# Editing a nanobody against a DUF1330 domain-containing protein

The target was a DUF1330 domain-containing protein from Pseudomonadota.

Target sequence: MHLIEILLPLRDADGEAFPAEYYDDLAQHLTDKFGGVTSFLRAPAEGRWHGGGATQREDIAVMEVMARSFDREWWAALKNELTAKFRQEELIVRCQMVELL

Starting nanobody, numbered sequentially along the chain: EVQLLESGGGLVQPGGSLRLSCAASGRTSGLKSMGWFRQAPGKGREFVATIYLTTGLAYYGDSVKGRFTISRDNSKNTAYLQMNSLRAEDTAVYYCAAAAEYSPDWYGPSGYDYWGQGTQVTVSS

In silico complex, binder last:
């Protein structure tokens, strides 16, 4: 199984929240395609996986998908769509192999 | 170059349905999205819907959510707009649009590189 995580900002560069529809529409699409999605807010206690960059962290939205296969072209396209939509330089989309017990 | 050809417009009663098609030809392999705008007489082009071709993720204008559905068939380089529960306010020329780049301006005409000639939809009681 593949665990795919999408890390989404909650606010733009001016501090304004993105429309709720951005998250709801994405979550619905992922649910339709993969059968489910887990969404959660990640608190500013970000040091371990934040990477230690100069950027100060706000809360982020994380969407998780479990999939039996990993279509790199599809996920790369999604990353590029969301990068433009959220006005980012590059969104993080990451994948790891997991074992379901 | 990419050419877009709309079809499926016509006259329909309120509450009726129509399905628009937009066939893309030419250098279509670089297209990222296809969508629909509409223009009523004396008004600017209003965003209707867009679909990203690889992911199938779709977005709709507020006035059409729940009534219109955009879809695509990548093997035919064609986008479709299923329009249900049509109202007199939906009367317009419907233009197909396509983009070769991802853009934050997907809800406006500036987010699109190619345009069709338009097809008339008339909803008349």
């Amino acid at each position: 199984m593949h665990l795919i995580e999408i890390l989404l900002p909650l606010r733009d560069a001016d501090g304004e929240a993105f429309p709720a529809e951005y998250y709801d529409d994405l979550a619905q699409h992922l649910t339709d395609k993969f059968g489910g999605v887990t969404s959660f807010l990640r608190a500013p206690a970000e040091g371990r996986w934040h990477g230690g960059g100069a950027t100060q962290r706000e809360d982020i939205a994380v969407m998780e998908v479990m999939a039996r296969s990993f279509d790199r072209e599809w996920w790369a396209a999604l990353k590029n769509e969301l990068t433009a939509k959220f006005r980012q330089e590059e969104l993080i989309v990451r994948c790891q192999m997991v074992e379901l017990l | 170059e990419v050419q877009l050809l709309e079809s499926g417009g016509g006259l329909v009663q309120p509450g009726g349905s129509l399905r628009l098609s937009c066939a893309a030809s030419g250098r279509t392999s670089g297209l990222k999205s296809m969508g629909w705008f509409r223009q009523a007489p004396g008004k600017g082009r209003e965003f209707v819907a867009t679909i990203y071709l690889t992911t199938g993720l779709a977005y709709y204008g507020d006035s059409v959510k729940g009534r219109f559905t955009i879809s695509r068939d990548n093997s035919k380089n064609t986008a479709y707009l299923q329009m249900n529960s049509l109202r007199a306010e939906d009367t317009a020329v419907y233009y197909c649009a396509a983009a070769a780049e991802y853009s934050p301006d997907w809800y406006g005409p500036s987010g699109y590189d190619y345009w069709g000639q338009g097809t008339q939809v008339t909803v008349s009681s």

All structures and outcomes below were predicted by computation rather than measured, and real binding may differ.

## Round 1: T54W and Y102R

The starting nanobody served as the first baseline. Its T54, in CDR2, lay against target W74 and A77 and became tryptophan, while Y102, in CDR3, lay against target N80 and E81 and became arginine.

Following these edits, predicted binding was greatly reduced, and both were dropped. No reliable pose emerged, so contacts could not explain the loss. Crowding at 54 and removal of the ring at 102 were both possible causes.

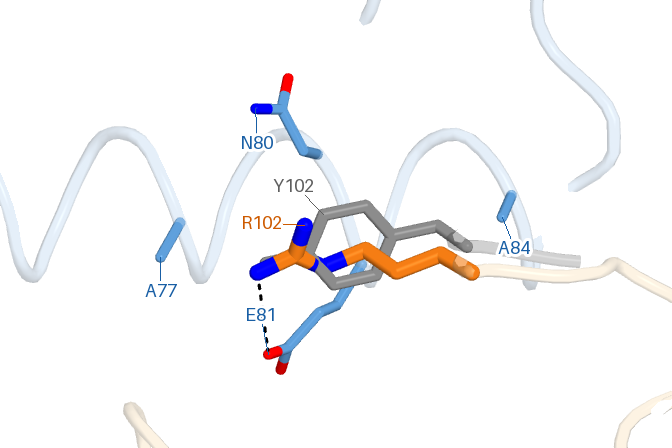
Y102R with target A77, N80, E81 and A84, showing the old side chain in gray, the new one in orange and target residues in blue. The close-ups each come from a single predicted structure, whose polar contacts are dashed; a bond that most other predictions lack is treated as absent in the text.

## Round 2: T55S and P104K

Serine replaced binder T55, which touched target W74, A77, L78 and E81, hydrogen-bonded to E81 and made backbone hydrogen bonds to H29 and W74. Lysine replaced binder P104, which rested on target A84 and R87.

Computationally, this variant bound less favorably than the baseline and was set aside. S55 no longer packed against target A77, L78 or E81 and lost the backbone bond to W74. K104 formed a salt bridge with target E89 but left A84, and binder Y59 lost its hydrogen bond to target K85. The new charge pair apparently could not repay these losses.

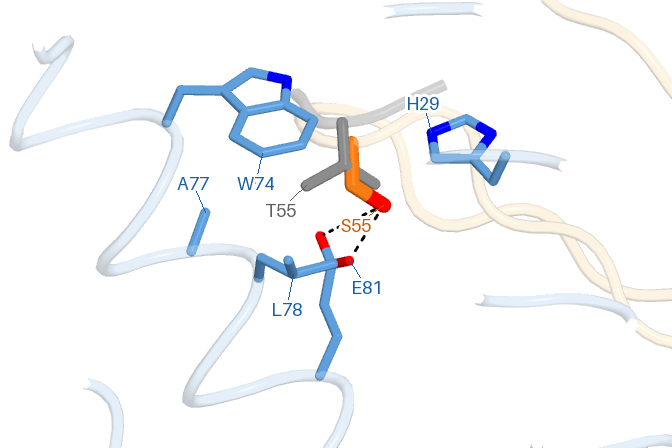
T55S with target H29, W74, A77, L78 and E81.

## Round 3: T54I and E101K

Binder T54, beside target W74 and A77, became isoleucine. E101, a CDR3 residue without lasting target contact, became lysine.

The modelled interface was plausibly more stable, and both edits entered the baseline. I54 touched the same residues as threonine had, and K101 found no steady partner. Exchanging a hydroxyl for hydrocarbon may have suited the nonpolar neighbors of 54, although the charge reversal could also have contributed.

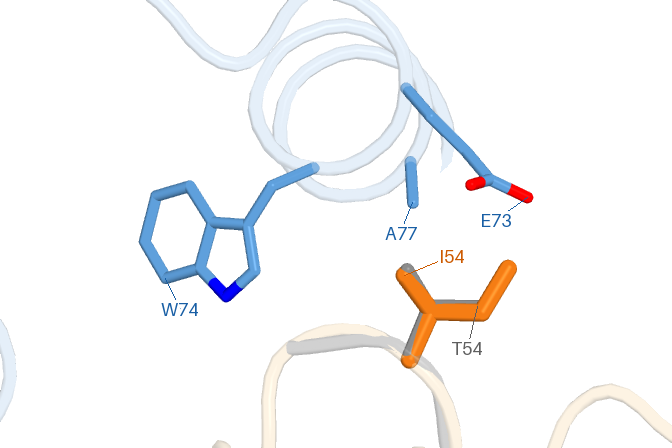
T54I with target E73, W74 and A77.

## Round 4: I54L and T55M

Leucine replaced binder I54, next to target W74 and A77. Methionine replaced T55, which combined packing along target W74, A77, L78 and E81 with hydrogen bonds.

After these edits, predicted binding fell sharply, and the baseline stood. The variant could not be placed on the target with confidence. Both edits removed branching at the beta carbon, the side-chain atom nearest the backbone, which may have disturbed the loop's fit.

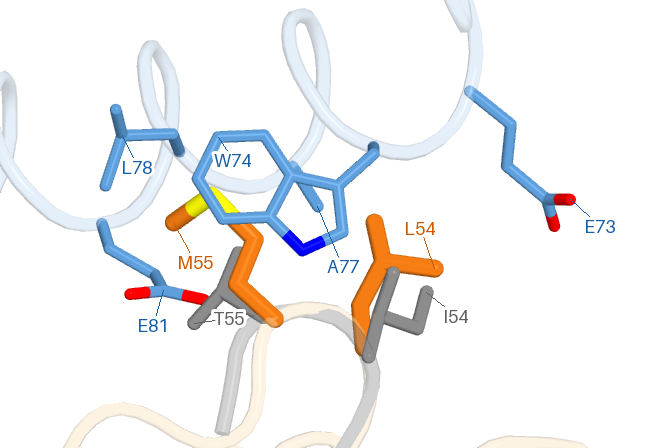
T55M and I54L laid onto the earlier design's pose, with target E73, W74, A77, L78 and E81.

## Round 5: L57W and Y107N

Binder L57, in CDR2, touched target L26 and H29 and became tryptophan. Y107, in CDR3, had no consistent target contact and became asparagine.

In the computation, this binder compared favorably with the baseline, and both edits were carried forward. W57 kept leucine's partners and added target D25, L78 and L82, bridging two helical stretches. That broader coverage was the likeliest benefit, though N107 was never tested separately. The gain came even though binder I54 lost contact with target W74 and binder T55 lost its backbone bond to target H29.

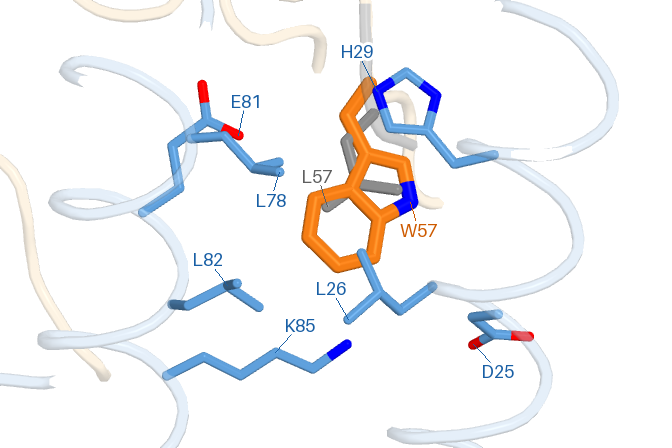
L57W with target D25, L26, H29, L78, E81, L82 and K85.

## Round 6: Y52H and I54V

Histidine replaced binder Y52, a CDR2 residue lying against target E81. Valine replaced I54, which now sat on target E73 and A77.

The predicted interface was plausibly less stable, so neither edit was kept. H52 stayed against target E81 and added a hydrogen bond to it, and V54 retained isoleucine's partners. Binder T55 regained its bond to target H29, while binder Y59 slipped off target K85. The smaller side chains may have packed less fully, but this round alone could not separate them.

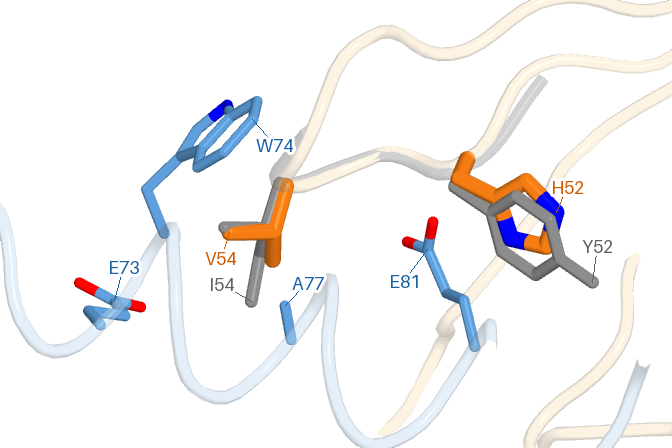
I54V and Y52H with target E73, W74, A77 and E81.

## Round 7: Y102D

Binder Y102, which leaned on target N80 and E81, became aspartate.

Following Y102D, expected binding was reduced, and tyrosine stayed. D102 reached the same residues but brought a negative charge close to target E81. Repulsion, together with loss of the broad ring, probably explained the decline. Binder T55 again recovered its backbone bond to target H29 without rescuing the design.

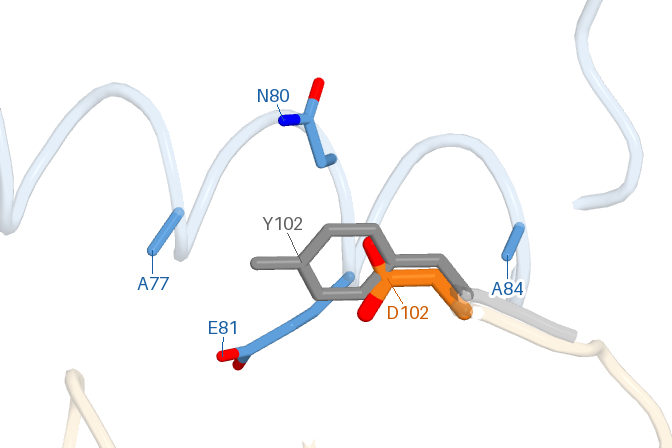
Y102D with target A77, N80, E81 and A84.

## Round 8: I54L and K101S

Binder I54, against target E73 and A77, became leucine, and K101, still without a steady partner, became serine.

Computationally, the variant bound less well than the baseline and was discarded. L54 touched the same target residues and S101 made no lasting contact, so the contacts offered no explanation. Either leucine's different branching or the lost positive charge could have mattered.

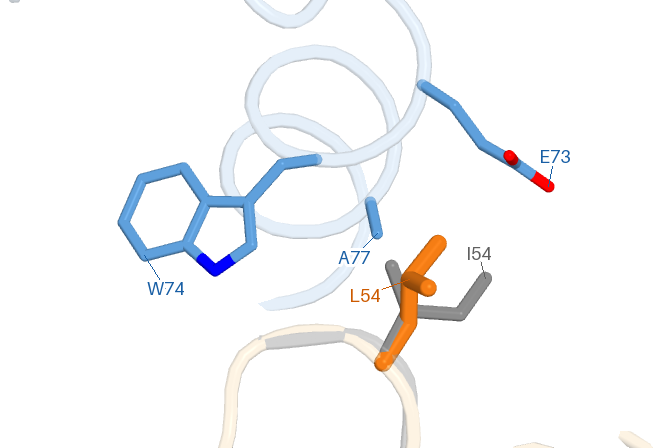
I54L with target E73, W74 and A77.

## Round 9: P104I

Isoleucine replaced binder P104, the CDR3 residue resting on target A84 and R87.

The modelled interface was plausibly far less stable, and proline was retained. I104 kept target R87 but lost A84, while binder I54 and T55 recovered their earlier contacts with target W74 and H29, respectively. Proline's ring restricts the backbone, so the edit may have loosened CDR3 as well as spoiling a compact fit.

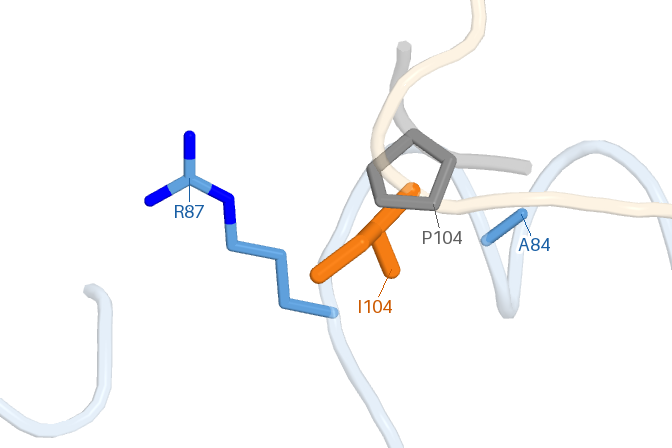
P104I with target A84 and R87.

## Round 10: P104V

The same binder proline, on target A84 and R87, next became valine.

With P104V, predicted binding was reduced, though less severely than with isoleucine, and the baseline held. V104 kept both partners, and the same CDR2 contacts returned as in the previous round. Valine's smaller size may have fitted better than isoleucine, while the remaining penalty suggested that proline's shape or rigidity mattered in itself.

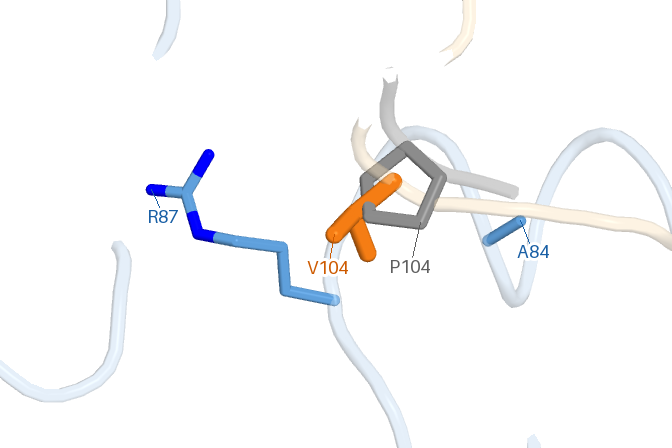
P104V with target A84 and R87.

## Round 11: I54V

Binder I54, touching target E73 and A77, became valine with no accompanying edit.

In the model, this binder bound comparably to the baseline, which kept isoleucine. V54 preserved both contacts, suggesting that a smaller nonpolar, beta-branched residue was enough. Because round 6 had used the same baseline, this result also pointed to Y52H as the likely source of that loss, despite its added hydrogen bond.

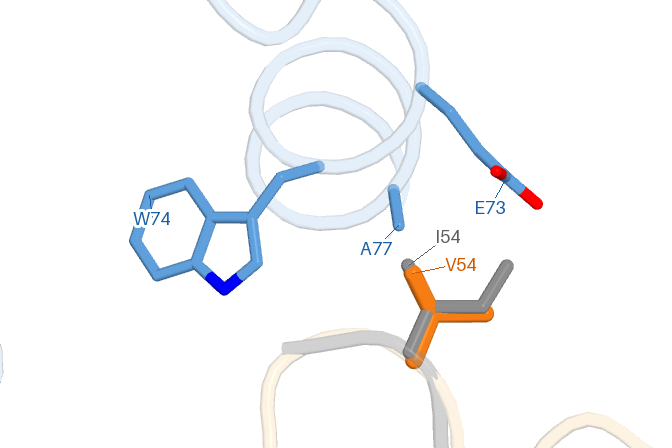
I54V with target E73, W74 and A77.

## Round 12: I54R and G56S

Arginine replaced binder I54 beside target E73 and A77. Serine replaced binder G56, which only grazed target H29.

The computed interface was plausibly less stable, and both edits were dropped. R54 formed a salt bridge with target D71 and touched E73, W74 and A77, while S56 remained marginal. However, binder T55 lost its backbone bond to target W74. Either the long arginine or the loss of glycine's flexibility may have shifted the loop.

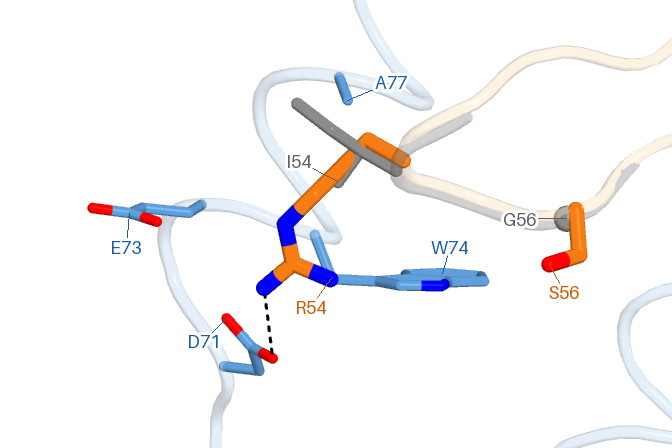
I54R and G56S with target D71, E73, W74 and A77.

## Round 13: W57Y and Y102S

Binder W57, spanning target D25, L26, H29, L78 and L82, became tyrosine. Binder Y102, on target N80 and E81, became serine.

Following this pair, predicted binding was much weaker, and the baseline was unchanged. Y57 hydrogen-bonded to target K85 and the backbone of L26 but no longer reached L78 or L82. S102 merely brushed target N80, E81 and A84. Shrinking both aromatic residues probably removed more packing than the new bonds could offset.

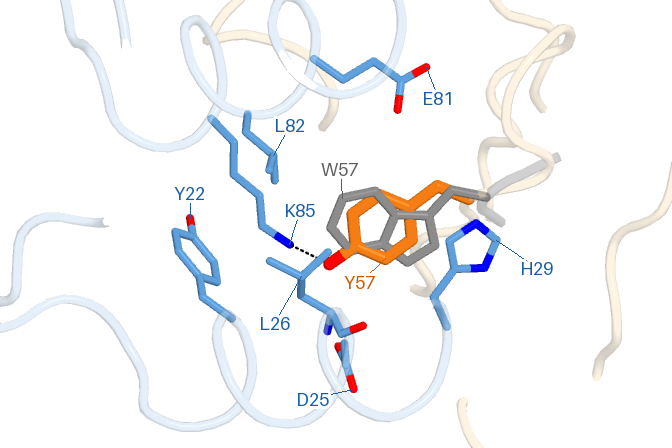
W57Y with target Y22, D25, L26, H29, E81, L82 and K85.

## Round 14: I54E

Glutamate replaced binder I54, next to target E73 and A77.

Computationally, this binder compared unfavorably with the baseline and was not kept. E54 held both contacts but placed its carboxylate near target D71 and E73. As in round 7, repulsion between acidic side chains was the likely cost.

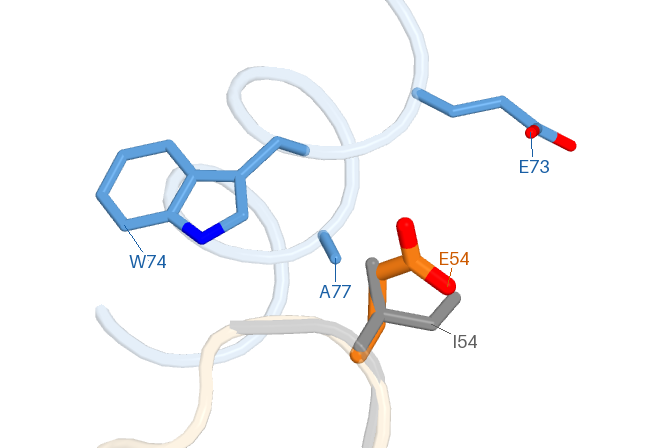
I54E with target E73, W74 and A77.

## Round 15: T55I

Binder T55 became isoleucine. The threonine had nestled among target W74, A77, L78 and E81, with a hydrogen bond to E81 and a backbone bond to W74.

The predicted interface was plausibly more stable, and T55I joined the baseline. I55 gave up the bond to target E81 but kept the packing and the backbone bond. Nearby, binder W57 exchanged target D25 and L82 for L30 and W74, binder Y59 picked up target D25, and binder I54 left target E73.

Isoleucine preserves threonine's beta branch while adding nonpolar surface, which probably suited this largely hydrophobic patch. The lost hydrogen bond may have been worth little, since water can also satisfy an exposed glutamate.

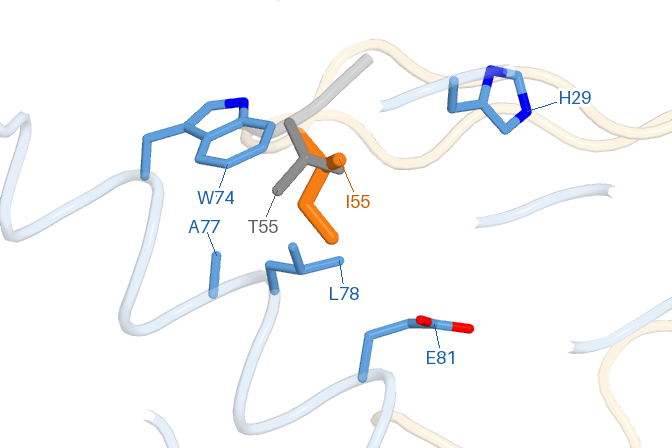
T55I with target H29, W74, A77, L78 and E81.

## Round 16: W57H and Y59R

Histidine replaced binder W57, now against target L26, H29, L30, W74 and L78. Arginine replaced binder Y59, which lay on target D25 and H29.

After these edits, expected binding dropped steeply, and neither was adopted. The nanobody took a different pose, with H57 on target A84 and K85 and R59 scarcely reaching A84. The two large aromatics had probably helped anchor CDR2, though their separate roles remained unresolved.

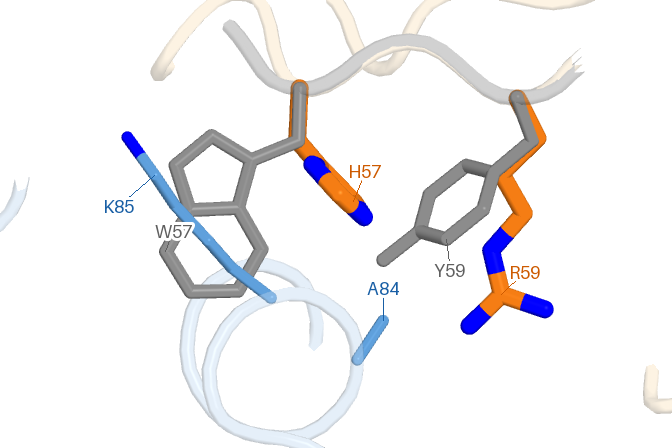
W57H and Y59R with target A84 and K85, the old binder laid onto the new pose.

## Round 17: I55N and A58Y

Binder I55, among target W74, A77, L78 and E81, became asparagine. Binder A58, in faint contact with target H29, became tyrosine.

The variant was computed to bind far less favorably than the baseline and was rejected. N55 hydrogen-bonded to target E81 but packed only against W74 and lost the backbone bond there. Y58 gained packing and a backbone bond with target H29. Putting a polar amide on the hydrophobic patch seemed the likelier cause, although the edits were not tested apart.

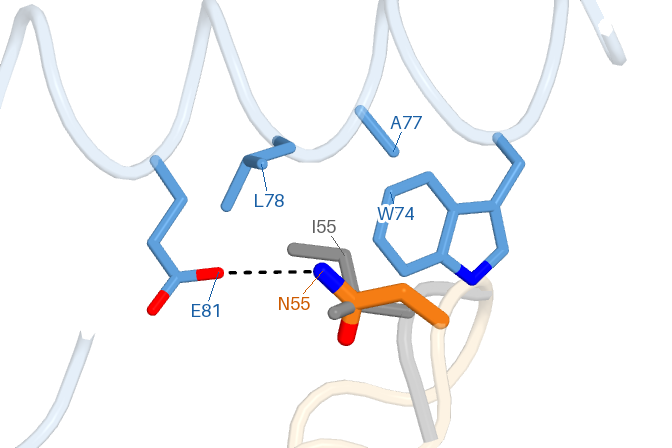
I55N with target W74, A77, L78 and E81.

## Round 18: Y52R and W57S

Arginine replaced binder Y52 beside target E81. Serine replaced binder W57, which covered target L26, H29, L30, W74 and L78.

The modelled interface was plausibly much less stable, and the baseline remained. No dependable pose was found, so there were no new contacts to interpret. Losing tryptophan's large surface was a reasonable explanation, but arginine may have contributed too.

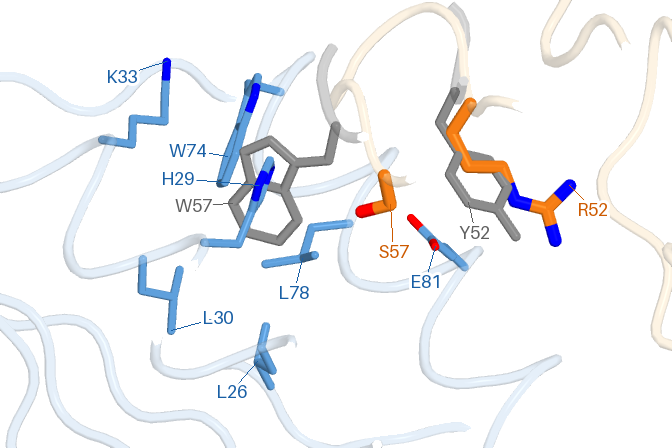
W57S and Y52R with target L26, H29, L30, K33, W74, L78 and E81.

## The final design

The best design carried T54I, T55I, L57W, E101K and Y107N. It was predicted to bind far better than the starting nanobody, and its interface was modelled with confidence.

Final sequence: EVQLLESGGGLVQPGGSLRLSCAASGRTSGLKSMGWFRQAPGKGREFVATIYLIIGWAYYGDSVKGRFTISRDNSKNTAYLQMNSLRAEDTAVYYCAAAAKYSPDWNGPSGYDYWGQGTQVTVSS

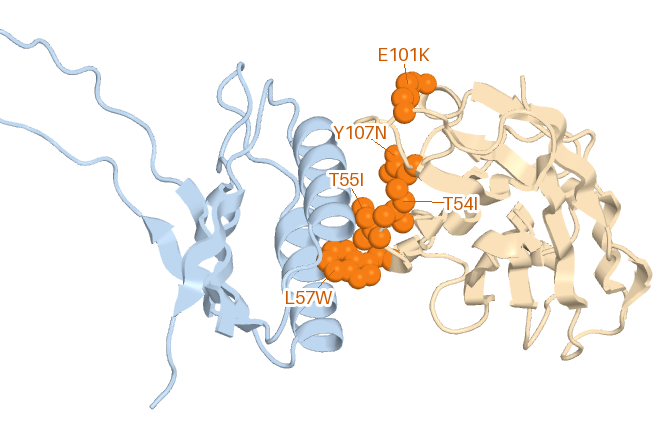
The whole final complex, with the target in pale blue, the binder in pale orange and side chains that differ from the start as orange spheres.

## What this target wants from a binder

The predictions favored a hydrophobic CDR2 laid across the target's helices. At its center were binder W57, covering target L26, H29, L30, W74 and L78, and binder I55, against target W74, A77, L78 and E81 with a backbone bond to W74. Binder position 54 did best with isoleucine or valine beside target A77.

Around that center, the favored design kept tyrosines at 52 (on target E81), 59 (on target D25 and H29) and 102 (on target N80 and E81), and proline at 104 (on target A84 and R87). Binder W106 touched target K85 but was never edited, and the individual value of binder K101 and N107 remained unknown.

The predictions argued against acidic residues at binder positions 54 and 102, against replacing P104, and against combinations that shrank the interface aromatics. Variants that gained a hydrogen bond or salt bridge while giving up packing repeatedly fared worse, so the models favored securing a close nonpolar fit first.